How does an antibody grip a surface where greasy side chains sit among acids? Covering hydrocarbon pays, but burying a carboxylate without a polar partner costs. That is the problem posed by immunity protein 8 of a Streptomyces polymorphic toxin system. Every structure and binding effect here comes from computation, and none from the bench.

The target sequence: MRMNVISAVEALSDREYQRRVWIERDYPSGEYFDDFTLNVNILYDDTLVLEDPAATLGLILRSREEVEAMAQLASALNELFRGEGKEKADEEYVESPLWDVVVRSASVARRIMTGSG

The starting antibody Fv: VH: QVHLVQSGSELKKPGASVKVSCKASGYTFTDYFIKWVRQAPGQGLEWMGWIAPKVGKPAYAQGFTGRFVFSLDTSVDTAFLEISSLKTEDTGIYYCATQPFSFRFLQRSPSTKLGVWGRGTLVTVSS VL: QSVLTQPPSASGTPGQSVNISCSGSSSIIGNNAIYWYQQLPGTAPKLLIYRNNVRPSGVPDRFSGSKSDTSASLAISGLRSEDEADYYCATYEYNPIRTLFGGGTKLTVL

H: and L: mark heavy- and light-chain residues, numbered sequentially along each chain. Unprefixed residues belong to the target.

We begin with H:Q99->H/L:N95->H. The glutamine has no lasting target contact, while the asparagine, in CDR-L3, rests against Y32 and hydrogen-bonds to it. Predicted affinity is higher, making this the best design so far. H:H99 makes no contact either, but L:H95 trades the hydrogen bond for contact with both Y32 and D34. A polar ring may suit these aromatic and acidic neighbors, though either swap could be responsible.

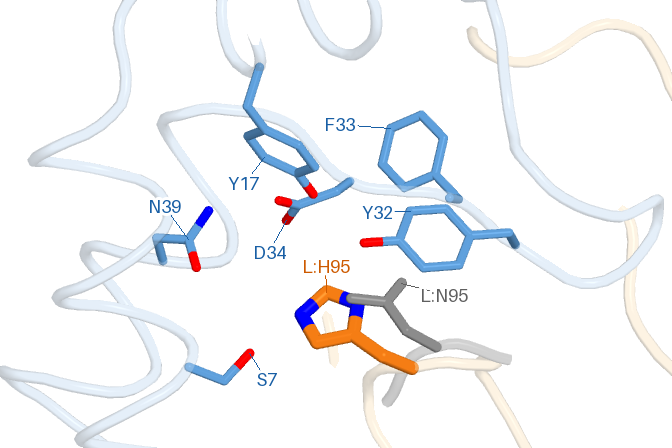
L:N95->H near Y32 and D34, with the old side chain gray, the new one orange and target residues blue. The close-ups each come from a single predicted structure, whose polar contacts are dashed; the text follows the consensus of the predictions, so the two can differ.

Next comes H:P100->R/L:N31->D. The proline is off the target; the asparagine pairs backbones with M1 and touches M3. The calculation strongly disfavors this candidate. The arginine finds no partner, and the aspartate keeps the backbone bond but loses M3. Such small contact changes hardly explain the drop.

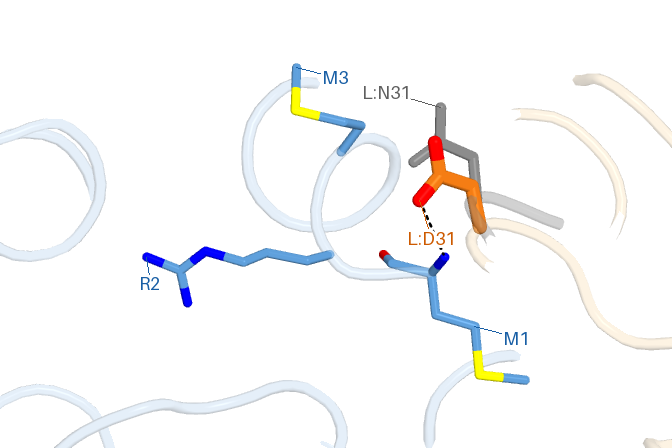
L:N31->D beside M1, R2 and M3.

Consider H:L106->I/H:Q107->E/L:Y94->N/L:R98->K. The leucine has no stable contact, the glutamine grazes K86, and the arginine grazes E31. The tyrosine lies against I42 and D46, hydrogen-bonding to the latter. Predicted affinity is far lower. No reliable binding arrangement emerges, so we can only suspect the loss of the well-connected tyrosine.

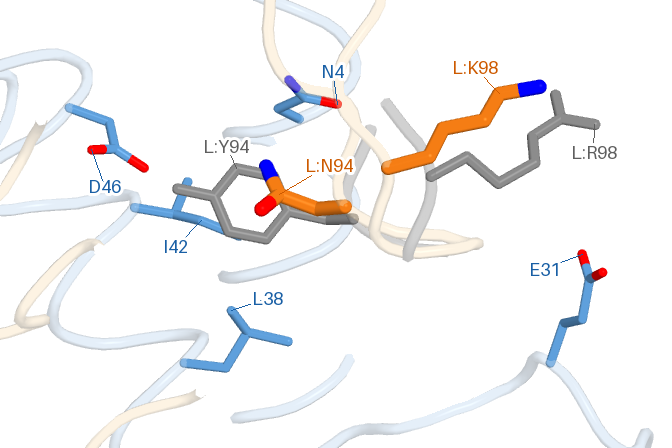
L:Y94->N and L:R98->K, with E31, L38, I42 and D46.

H:Q107->P/L:I97->S replaces that same glutamine and an isoleucine resting on F33. This candidate is disfavored. The proline still skims K86, and H:L106 gains T37 and V40. The serine bonds backbone to backbone with E31 but leaves F33, probably a poor trade for hydrophobic cover.

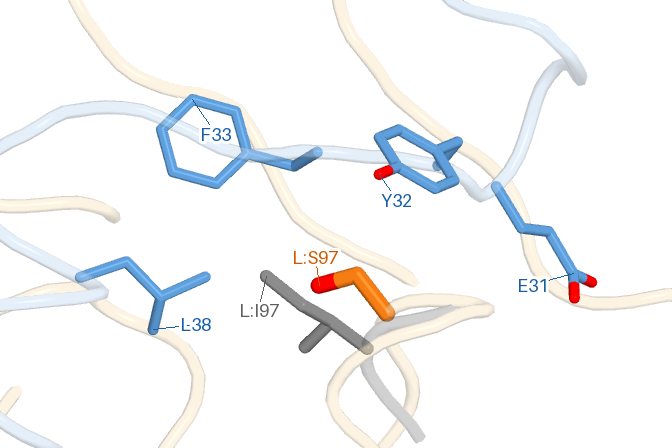
L:I97->S near E31 and F33.

In H:P100->Y/H:L114->R/L:A33->N/L:P96->L, neither original heavy-chain residue engages the target. The alanine brushes M1, and the light-chain proline sits against E31. The calculation favors the combination, which becomes the best design so far. H:Y100 hydrogen-bonds to N41 and D46, and L:N33 to the D46 backbone. L:L96 keeps E31, H:R114 has no partner in this model, and L:H95 gains a backbone bond to F33. Satisfying more polar groups plausibly helps, but the credit cannot be divided.

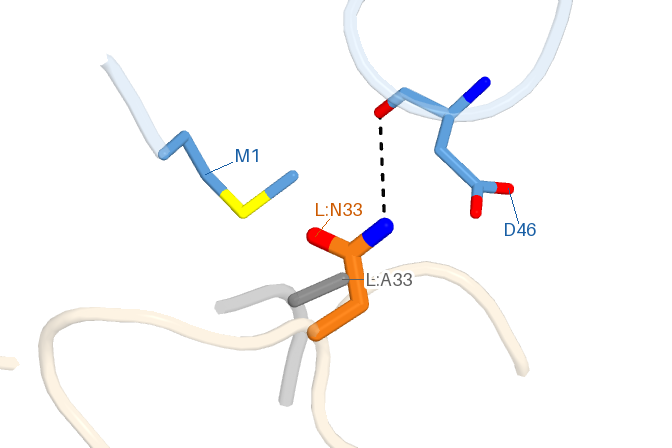
L:A33->N with M1 and D46.

On that background we try H:W50->M/H:F101->Y/H:L106->R/L:H95->Y. The tryptophan touches F33; the phenylalanine, L38 and N41; the leucine, T37, V40 and Y93. The histidine spans Y32, D34 and L38 and bonds to the F33 backbone. Predicted affinity is lower. Yet both tyrosines spread widely, H:Y101 bonding to D35 and L:Y95 to A8 and N39. The methionine loses F33 and the arginine approaches the like-charged K86, which together may outweigh those gains.

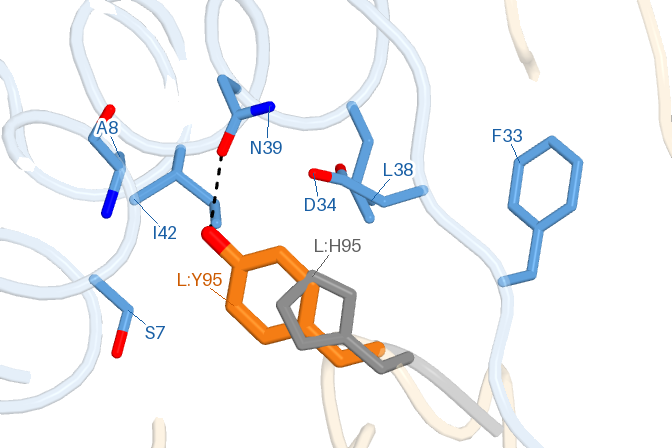
L:H95->Y among S7, A8, F33, D34, L38 and N39.

Now take H:L106->F/L:R51->D/L:Y94->V/L:L96->A. The leucines touch the V40 patch and E31, respectively. The arginine meets D46 and L48 and bonds to the D45 backbone, while the tyrosine stretches across M1, N4, L38, I42 and D46. The calculation disfavors this set. H:F106 reaches V40, Y44, F81 and K86, but the light chain retreats: the aspartate loses contact, the valine keeps only L38 and I42, and the alanine scarcely reaches E31. With the L:N33 bond also gone, abandoning D46 is a likely cost.

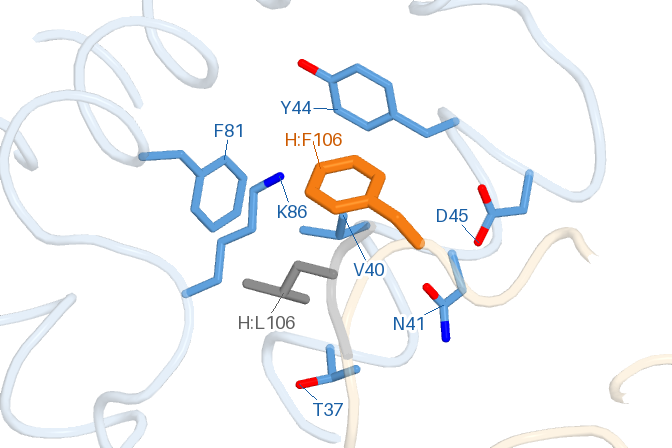
H:L106->F near V40, Y44, F81 and K86.

H:F33->M/H:Y100->D/H:F101->N/H:L106->F alters the residues meeting, in order, F33, the N41 and D46 pair, L38 and N41, and the V40 patch. Here predicted affinity falls steeply. The methionine and asparagine make only glancing contact, the aspartate makes none, and H:F106 lies against F81 and K86. Lost aromatic surface probably hurts, as may an added acid facing an acidic site.

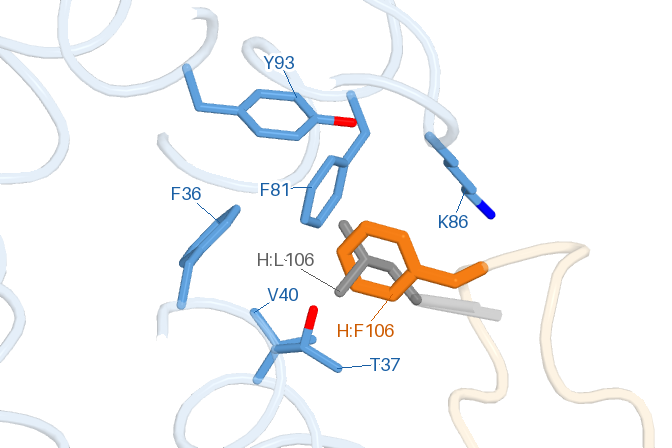
H:L106->F with V40, F81, K86 and Y93.

With H:W50->Y/L:H95->V, we change the tryptophan against F33 and the histidine spanning Y32, D34 and L38. The candidate is heavily disfavored. The tyrosine bonds to the E31 backbone instead of covering F33. The valine keeps Y32 and the backbone pairing with F33, but loses D34, L38 and the other hydrogen bond. Both swaps appear to loosen the hold around F33.

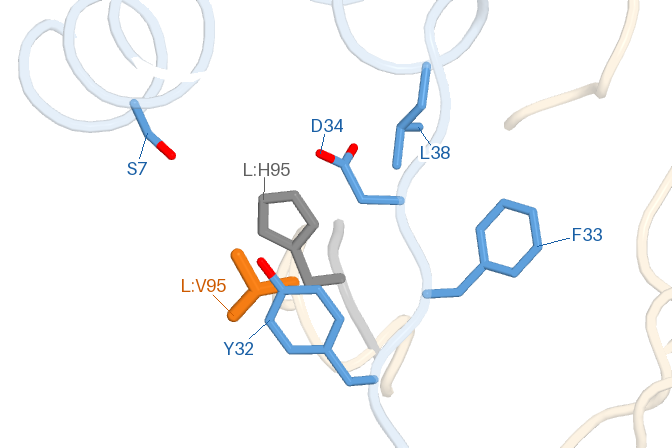
L:H95->V beside Y32, F33, D34 and L38.

L:N32->Y/L:N52->D replaces one asparagine that brushes M1 and N4 and another with no lasting contact. Predicted affinity rises, and this becomes the best design so far. The tyrosine's touch is just as faint, and the aspartate remains unengaged. Neighboring L:N31 gains a bond to the M1 backbone, but the contacts otherwise leave the gain unexplained.

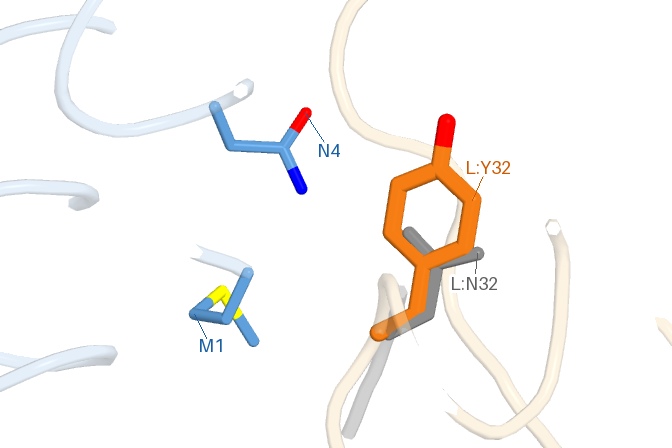
L:N32->Y near M1 and N4.

We turn to H:G115->E/L:I97->G, changing a glycine off the target and the isoleucine on F33. The calculation disfavors it. Neither new residue makes contact, and although H:W50 picks up F33, the bonds from H:K113 to N41 and L:N31 to M1 disappear. As with serine, removing the isoleucine's bulk probably leaves F33 less well covered.

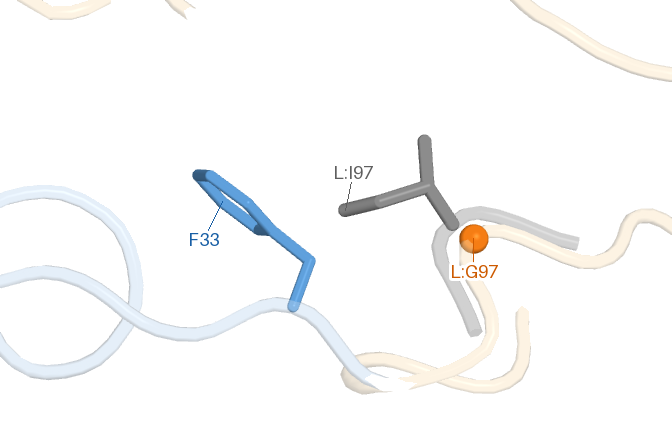
L:I97->G beside F33.

H:A52->N/L:I97->G pairs the same isoleucine swap with a change at an alanine that makes no contact. Predicted affinity is much lower. The asparagine skims F33, the glycine touches nothing, and the antibody shifts. Despite some new contacts, H:V55 leaves F33, and H:K54 loses its bond to R25 and salt bridge to D35. Crowding by the asparagine may explain the steeper fall.

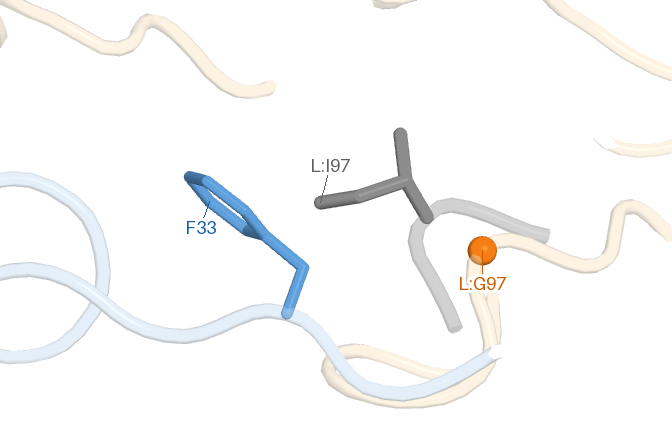
L:I97->G and the target's F33.

In H:F103->L/L:Y94->T, the phenylalanine sits among F36, T37, V40, F81, K86 and Y93, and the tyrosine still extends from M1 to D46. This pair is disfavored. The leucine keeps all those neighbors, whereas the threonine retains only L38 and I42, and L:R51 loses its bond to D45. The missing tyrosine seems the likelier cause.

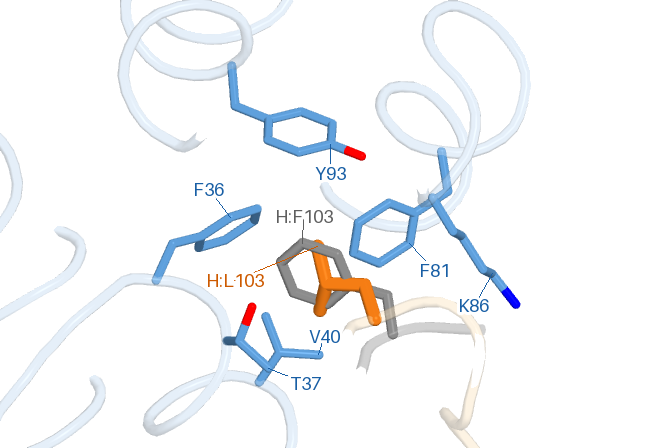
H:F103->L among F36, T37, V40, F81, K86 and Y93.

What about H:Y100->H/H:R104->F? In the best design so far, the tyrosine rests on N41 and the arginine forms a salt bridge with E87. Predicted affinity is essentially unchanged. Neither replacement holds the target, suggesting those contacts contribute little, perhaps because water competes well for the charged pair.

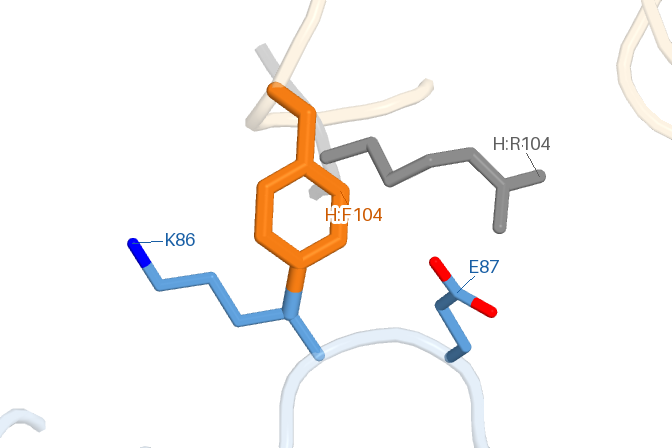
H:R104->F near K86 and E87.

H:F103->V/H:L106->R changes the phenylalanine beside F36 and F81 and the leucine now touching V40 and Y44. The calculation is about indifferent, so neither swap is kept. The valine preserves its predecessor's neighbors and adds a backbone bond to T37. The arginine keeps V40 and Y44, and a salt bridge to E51 may offset its closeness to K86.

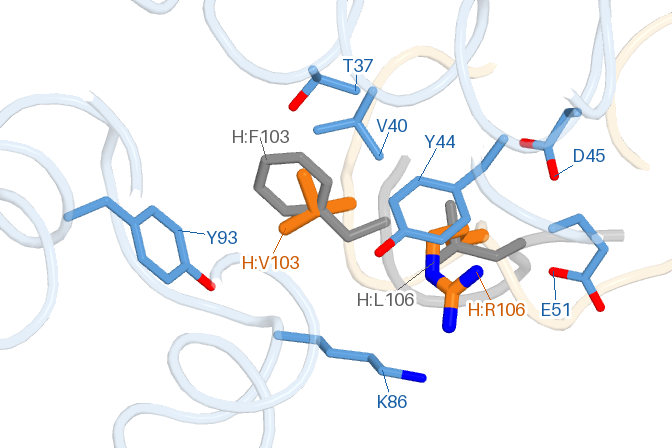
H:F103->V and H:L106->R, with T37, V40, Y44, E51 and K86.

H:L106->Q/L:Y32->D replaces that leucine on V40 and Y44 and the tyrosine skimming M1 and N4. Again, predicted affinity holds about level. The glutamine loses contact while the aspartate hydrogen-bonds to N4. Either the effects cancel or both positions are forgiving.

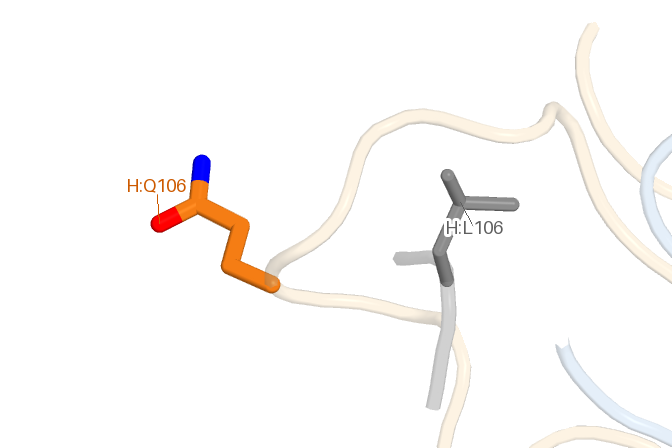
H:L106->Q, with the old binder overlaid on the new pose and no target residue close enough to draw.

The overall best is therefore the candidate that introduced L:N32->Y/L:N52->D, also carrying H:Q99->H/H:P100->Y/H:L114->R/L:A33->N/L:N95->H/L:P96->L. Its predicted affinity is far higher than the start's, and its interface is modelled with confidence.

Its sequence: VH: QVHLVQSGSELKKPGASVKVSCKASGYTFTDYFIKWVRQAPGQGLEWMGWIAPKVGKPAYAQGFTGRFVFSLDTSVDTAFLEISSLKTEDTGIYYCATHYFSFRFLQRSPSTKRGVWGRGTLVTVSS VL: QSVLTQPPSASGTPGQSVNISCSGSSSIIGNYNIYWYQQLPGTAPKLLIYRDNVRPSGVPDRFSGSKSDTSASLAISGLRSEDEADYYCATYEYHLIRTLFGGGTKLTVL

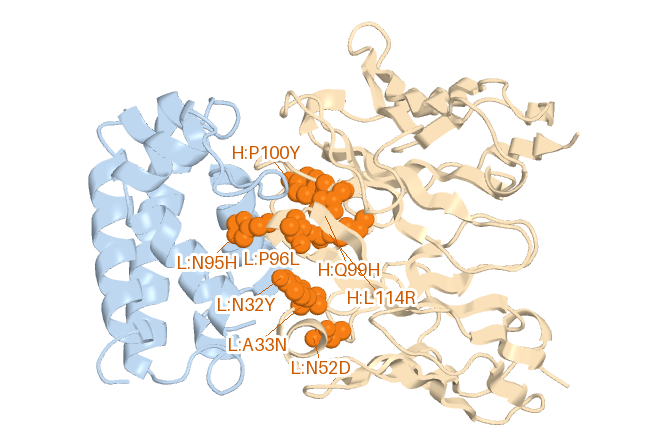
The whole final complex, with the target pale blue, the binder pale orange and side chains that differ from the start as orange spheres.

So what does this target want? The predictions favor hydrophobic cover for F33, from H:F33, H:V55 and L:I97, with a polar ring, L:H95, alongside. They favor a large aromatic at L:Y94, reaching across L38 and I42 to D46, and another at H:F101 against L38. The patch around F36 and F81 takes a nonpolar side chain at H:F103, though a ring seems unnecessary. Around the acids, the favored design places cations and hydrogen-bond donors: H:K54 at D35, H:R108 at E51, H:K113 and L:R51 at D45, and H:R114 and L:N33 at D46. H:R104 and H:L106 appear more adaptable.

The calculation argues against shrinking L:Y94 or L:I97, replacing H:W50 or L:H95, crowding H:A52, and putting acids where donors serve D45 and D46. Since swaps always come in groups, these remain inferences, but the predictions consistently favor keeping F33 covered and D46 partnered over simply adding contacts elsewhere.